A protein surface that mixes aromatic and aliphatic side chains with charged ones sets a binder a double problem: it must cover the nonpolar groups closely without stranding the polar ones away from water. The surface in this case belongs to a type II toxin-antitoxin system RelE/ParE family toxin from Aeromonas, and the binder is a helical miniprotein of 83 residues. All structures and binding effects described here are predicted by computation, and none has been measured.

The target sequence: MNSFSLGWEDAALDDRGAIYEFLVEFNLEAAERTDRLIEEAAESLMLQPHRHPACSDGNGRKMVLTKIPFILIYSVDTKMNCVRVMRVFHQAQKIPKLDH

The starting binder: SESSREERRELIEELIRALREFDSGDEQKAVVWEGLKQLARELPESPASEEISFLGFGFAQGDSPSEEQIEALIAVLERLLDQ

The two are predicted to dock like this:
């Protein structure tokens, strides 16, 4: 089975940077571990990108991470065989939705 | 050191008090935030210090932290007092 390629939208990279900069003020090890786990979670999408539920508004899919309290919002482009991580949110953040 | 431990304990108690009285004011949020950062710098790296970092991030992200977020912070801080 061929895997999907993995990409990061600029907003998702900005989210990772903001999370890292915030956490490093508290705990360098937590900042580094968290960023590594975010990357690993995204990499897992390359093999089974459809295993996580679609967002209710139809804009992407939502992966809830289990080891750290973060969520990945990503899209799958089956024509280009590509997964793109669009955002990284803390599970306490309110994620904008079109109607809900 | 023993004096650093006593100062850290006093900071934790002050943070718990501020969180229990929290009413979503911007100045209250800033005081809690600065105290959490000071505490995290003084704690040895541990599961508890990592948990405070995540709860602090969640606390800082919204306009109004939820009661659940506040209670989670208090619980971790109380656990630190017992150690």
């Amino acid at each position: 089975m061929n895997s999907f390629s993995l990409g990061w939208e600029d907003a998702a990279l900005d989210d990772r940077g903001a999370i890292y900069e915030f956490l490093v003020e508290f705990n360098l090890e937590a900042a580094e571990r968290t960023d590594r786990l975010i990357e690993e979670a995204a990499e897992s999408l390359m093999l089974q990108p459809h295993r996580h539920p679609a967002c209710s508004d139809g804009n992407g899919r939502k992966m809830v991470l289990t080891k750290i309290p973060f969520i990945l919002i990503y899209s799958v482009d089956t024509k280009m065989n590509c997964v793109r991580v669009m955002r990284v949110f803390h599970q306490a953040q309110k994620i904008p939705k079109l109607d809900h | 050191s023993e004096s650093s431990r006593e100062e850290r304990r006093e900071l934790i108690e002050e943070l718990i008090r501020a969180l229990r009285e929290f009413d979503s004011g911007d100045e209250q949020k800033a005081v809690v935030w600065e105290g959490l950062k000071q505490l995290a710098r003084e704690l040895p790296e541990s599961p508890a210090s990592e948990e405070i970092s995540f709860l602090g991030f969640g606390f800082a992200q919204g306009d109004s932290p939820s009661e659940e977020q506040i209670e989670a912070l208090i619980a971790v801080l109380e656990r630190l007092l017992d150690q």

Each step applies one or more swaps to the incumbent, the best design so far. The starting binder has no reliably modelled position on the target, so its contacts cannot be assigned.

The first step is Lys37Tyr/Gly58Leu, in the binder's second and third helices respectively. When it comes to this pair, predicted binding gets worse. The pose remains uncertain, and neither enlarged side chain can be singled out as the cause.

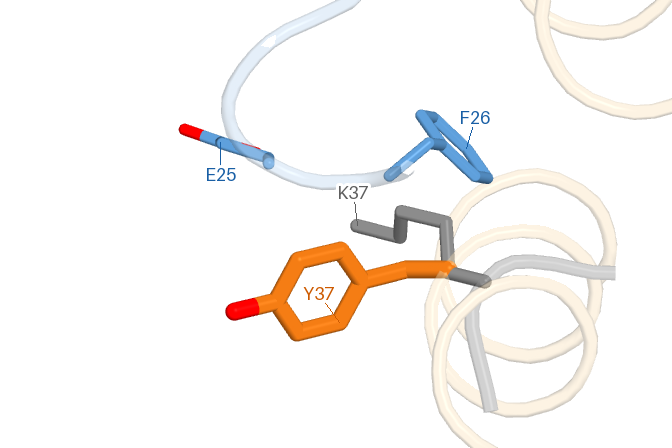
Lys37Tyr near target Glu25 and Phe26, with the old side chain gray, the new one orange and target residues blue. The close-ups each come from a single predicted structure, whose polar contacts are dashed; the text counts only contacts that most of the models share.

Glu45Tyr replaces an acid with an aromatic ring in the loop between those helices. Computed affinity, with the incumbent as reference, is roughly maintained. There is still no dependable pose, and the swap is not kept.

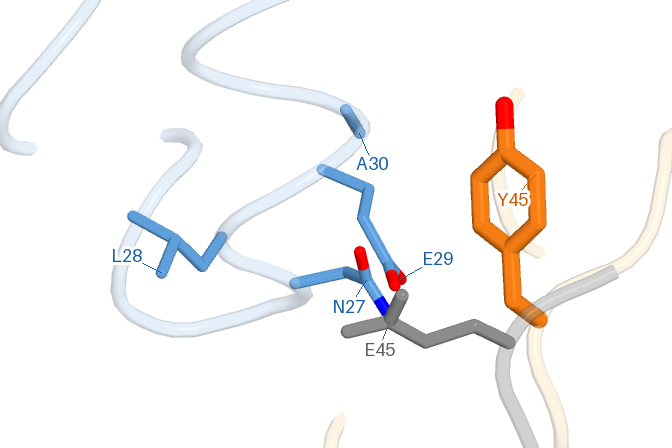
Glu45Tyr with target Asn27, Leu28, Glu29 and Ala30.

Phe54Thr puts a small polar residue in place of a ring on the third helix. Next to the incumbent, this variant is predicted to bind worse. Lost nonpolar surface is a plausible cause, although the placement is too uncertain to show it.

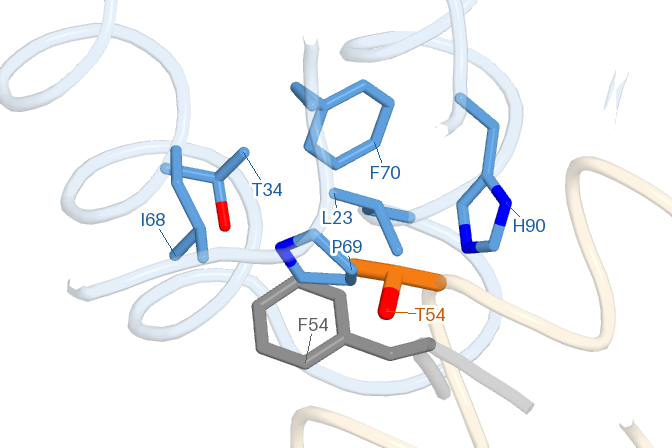
Phe54Thr with target Leu23, Thr34, Ile68, Pro69, Phe70 and His90.

Leu36Arg/Glu45Lys adds positive charge to the second helix and the following loop. Compared with the incumbent, it produces looser modelled binding. Again no trustworthy pose explains the result, and the starting binder stays in place.

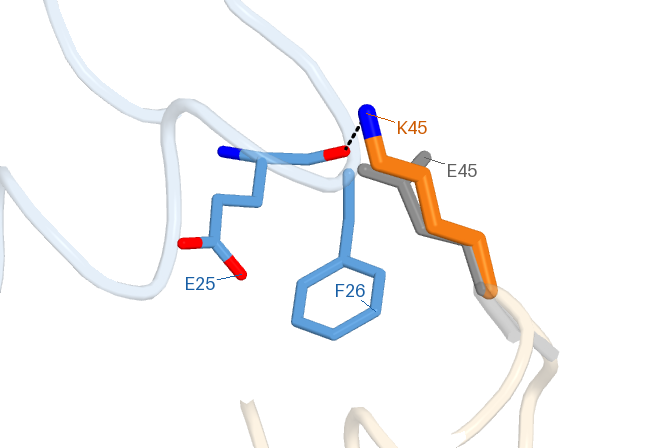
Glu45Lys near target Glu25 and Phe26, with the old binder laid onto the new pose.

Gly56Ala adds a methyl group to the third helix. With it, predicted binding comes out stronger, and the variant becomes the incumbent. A definite pose now emerges, with Ala56 against target Phe22 and Phe26. The methyl probably helps both by covering aromatic surface and by steadying the helix, which alanine favors more than glycine does.

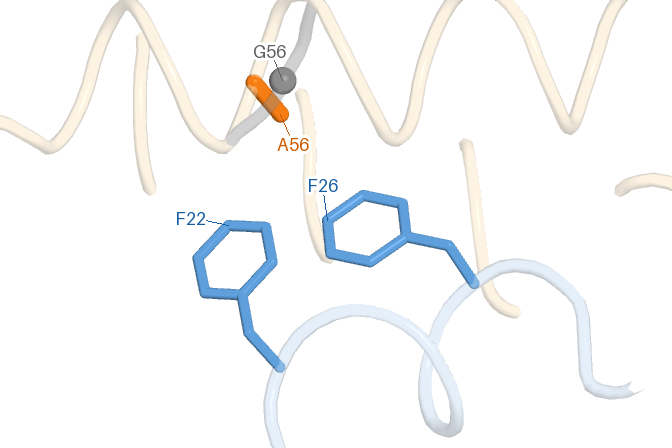
Gly56Ala with target Phe22 and Phe26.

Ser53Gly removes a side chain that rests on target Phe26, one turn earlier in the same helix. The modelled complex seems more tightly bound, and the swap is carried forward. Gly53 only grazes target Phe22, Leu23 and Phe26. Removing a hydroxyl from these nonpolar surroundings may avoid a desolvation cost or let the helix settle closer.

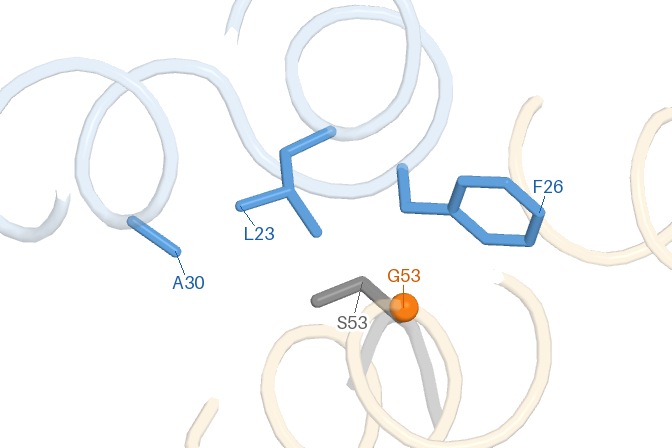
Ser53Gly with target Leu23, Phe26 and Ala30.

Gln61Met alters a third-helix residue that lies against target Gln93. Here predicted binding stays about where it was, and the incumbent stands. Methionine keeps the same neighbor, suggesting that this contact does not depend on the amide. Elsewhere, binder Glu45 meets target Leu28 and binder Ser49 hydrogen-bonds to the backbone of target Phe26, with no evident net benefit.

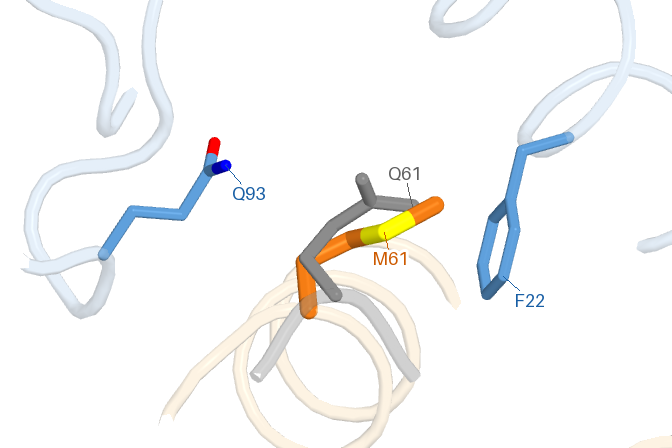
Gln61Met with target Phe22 and Gln93.

Lys37Glu/Ile52Leu changes a lysine that brushes target Glu25 and Phe26 and an isoleucine that leans on that same ring. Computed affinity increases, and both swaps are kept. Leu52 stays on target Phe26, while Glu37 has no persistent partner. The Glu45 and Ser49 contacts of the previous variant reappear, and binder Trp33 leaves target Phe26. Leucine may fit the helix and the ring better, but the two swaps cannot be credited separately.

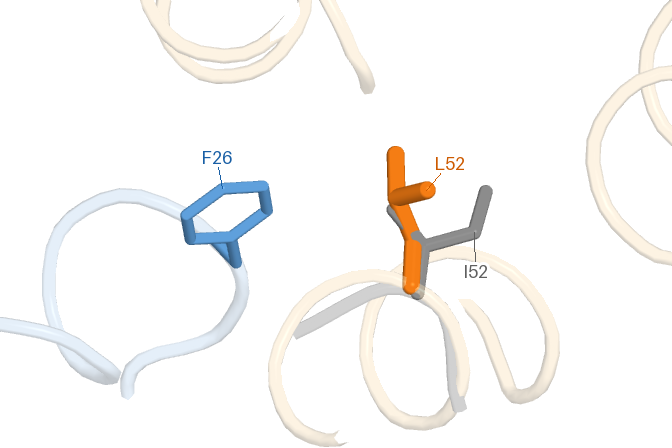
Ile52Leu with target Phe26.

Glu50His replaces a third-helix acid that lies against target Asn27 and Ala30 and forms a salt bridge with target Arg33. Next to the incumbent, the variant is predicted to bind far worse, and it no longer has a reliable pose. A largely neutral ring cannot reproduce the ion pair and may also fit the space poorly.

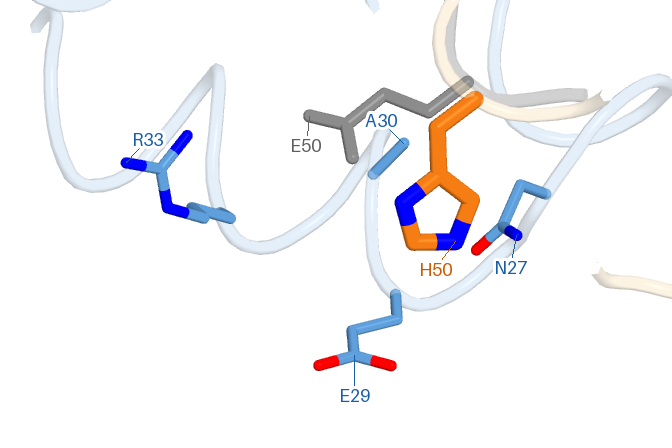
Glu50His with target Asn27, Glu29, Ala30 and Arg33.

Glu50Gln changes the same salt-bridging residue to an amide of nearly identical shape. This swap produces looser predicted binding than the incumbent's. Gln50 still touches target Asn27 and Ala30, but the bridge to Arg33 is gone. Together, the two replacements suggest that the negative charge matters, with glutamine's similar shape limiting the damage.

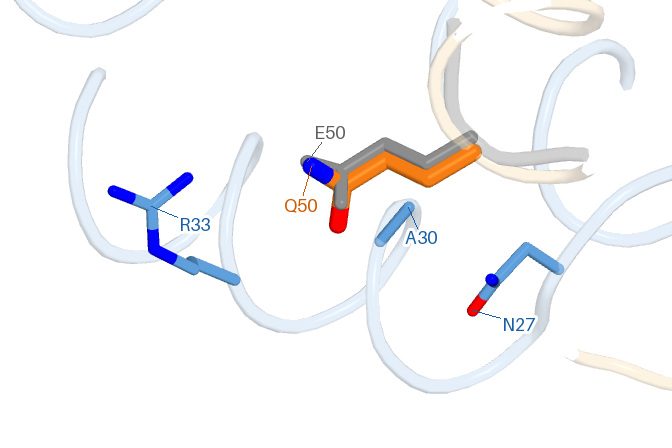
Glu50Gln with target Asn27, Ala30 and Arg33.

Phe54Tyr/Ala56Leu enlarges two third-helix residues. Phe54 nestles among target Leu23, Ile68, Pro69 and Phe70, with a backbone hydrogen bond to target His90, while Ala56 faces target Phe22 and Phe26. Modelled binding comes out about equal to the incumbent's, and the pair is not kept. Both positions retain their partners, and Tyr54 adds a hydrogen bond to target Thr34. Binder Glu37 and Arg41 reach target Phe26, and Arg41 also pairs with target Glu25, but binder Glu45, Ser49 and Leu52 lose contacts. The gains and losses may simply cancel.

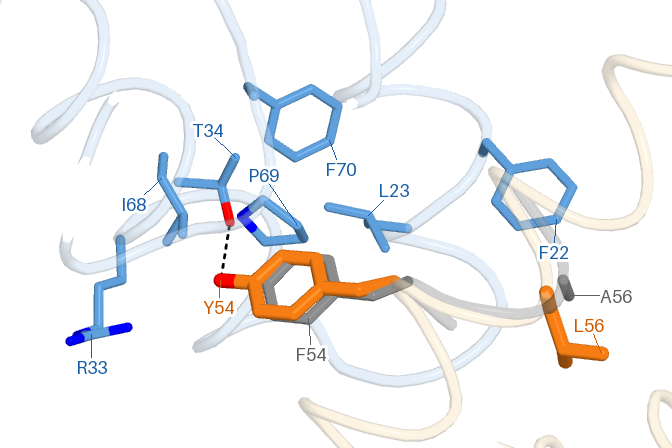
Phe54Tyr/Ala56Leu with target Phe22, Leu23, Thr34, Ile68, Pro69 and Phe70.

Leu36Arg, now on its own, replaces a second-helix leucine that only skims target Phe26. The predicted complex seems more loosely bound, even though Arg36 lies against target Phe22 and Phe26 and forms a salt bridge with target Glu25. These contacts do not explain the loss. Possibly the partial burial of a charge costs more than the bridge repays, or leucine supports the binder's own fold.

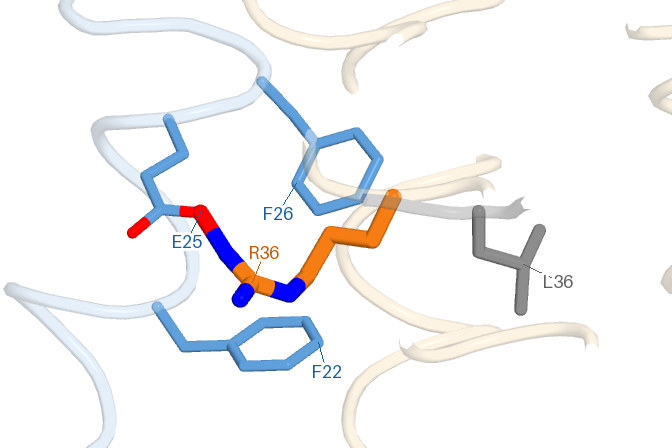
Leu36Arg with target Phe22, Glu25 and Phe26.

Arg41Lys/Phe57Tyr changes a second-helix arginine with no lasting target contact and a third-helix ring set among target Ile19, Phe22, Phe70 and His90. Predicted binding gets better, and both swaps join the incumbent. Lys41 also stays clear of the target, and Tyr57 keeps the same neighbors. Tyrosine may suit a pocket that combines nonpolar walls with a histidine, but the contacts reveal no cause and neither swap is tested alone.

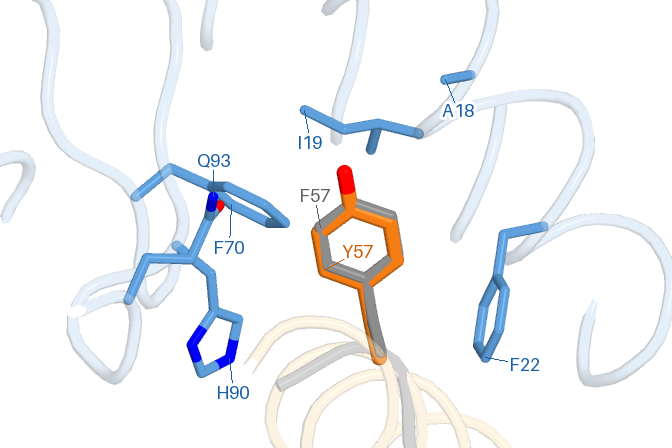
Phe57Tyr with target Ile19, Phe22, Phe70 and His90.

Ala40Met/Leu52Phe enlarges two residues that touch target Phe26, from the second and third helices respectively. Computed affinity decreases sharply. Met40 reaches target Phe22 as well as Phe26, but Phe52 has no stable hold on the target. Binder Glu45, Ser46 and Ser49 lose their hydrogen bonds to target Leu28, Asn27 and Phe26, respectively. The added bulk, from either swap or both, probably displaces the binder's loop.

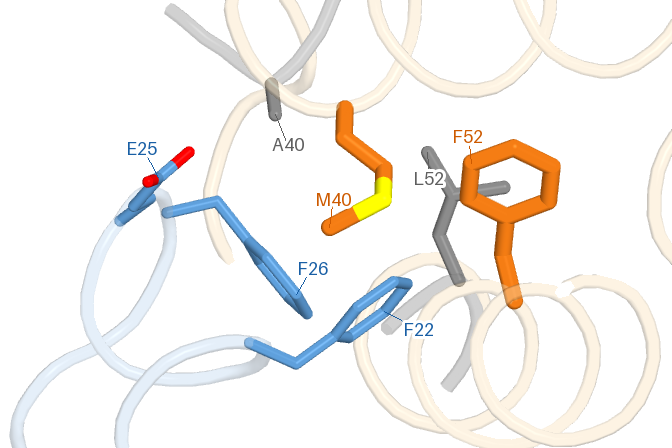
Ala40Met/Leu52Phe with target Phe22, Glu25 and Phe26.

Gly58Thr adds a branched side chain where the third helix passes lightly by target His90 and Ala92. The variant is predicted to bind far worse than the incumbent, although Thr58 hydrogen-bonds to target His90 and touches target Gln93. The likely trouble is a lack of room, which would also fit the earlier loss with the pair containing Gly58Leu.

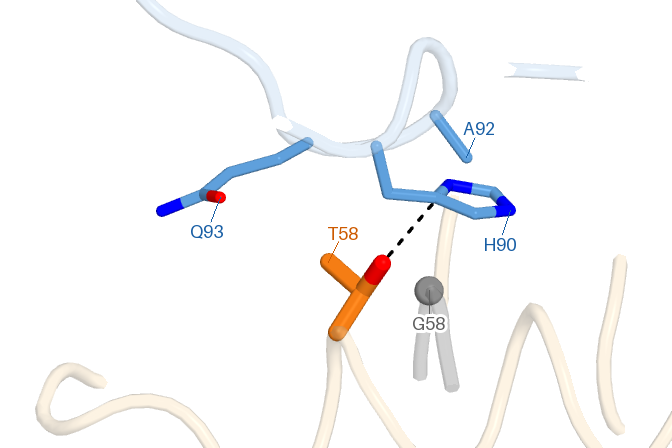
Gly58Thr with target His90, Ala92 and Gln93.

Trp33Val shrinks a second-helix residue that rests on target Phe22. It produces tighter predicted binding and is kept. Val33 makes only glancing contact with that ring, while binder Glu37 now settles against target Phe26. Removing the large indole may let the second helix sit more comfortably.

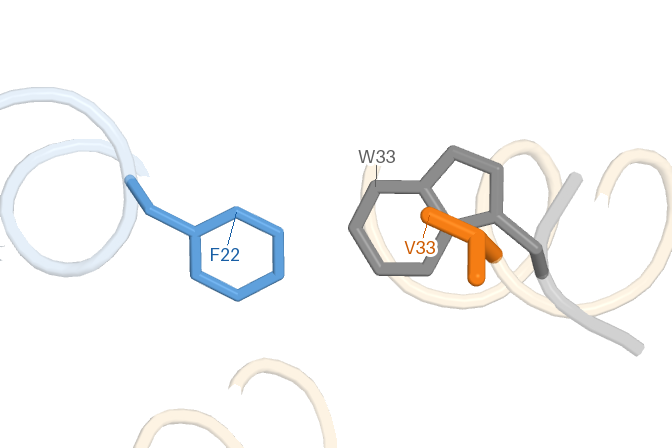
Trp33Val with target Phe22.

This last incumbent is the best design overall and carries Trp33Val/Lys37Glu/Arg41Lys/Ile52Leu/Ser53Gly/Gly56Ala/Phe57Tyr. It is predicted to bind far better than the starting binder, through an interface that is modelled with confidence.

Its sequence: SESSREERRELIEELIRALREFDSGDEQKAVVVEGLEQLAKELPESPASEELGFLAYGFAQGDSPSEEQIEALIAVLERLLDQ

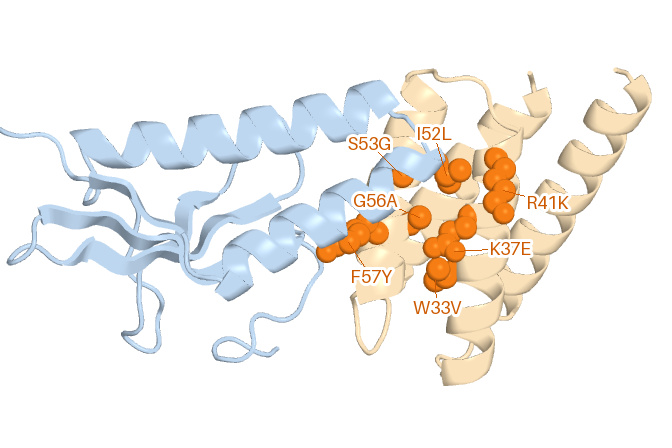
The whole final complex, with the target pale blue, the binder pale orange and side chains that differ from the start as orange spheres.

The predictions favor a binder that surrounds target Phe22 and Phe26 with side chains of modest size. Binder Leu36, Ala40, Leu52 and Ala56 cover Phe26, while Ala56 and Ala60 meet Phe22. Nearby, glycine is preferred to serine at binder position 53, and valine to tryptophan at 33. Aromatic rings belong at binder position 54, against target Leu23, Ile68, Pro69 and Phe70, and at 57, against target Ile19, Phe22, Phe70 and His90. The favored polar contacts are the salt bridge from binder Glu50 to target Arg33 and the hydrogen bonds from binder Glu45, Ser46 and Ser49 to the target stretch from Phe26 to Leu28.

The predictions disfavor losing the charge at binder position 50 or the ring at 54, placing arginine at 36, enlarging 40 and 52 together, and replacing the glycine at 58 with something bulky. On this surface, a new hydrogen bond or salt bridge does not guarantee better predicted binding, and a smaller side chain can serve better than one that touches more.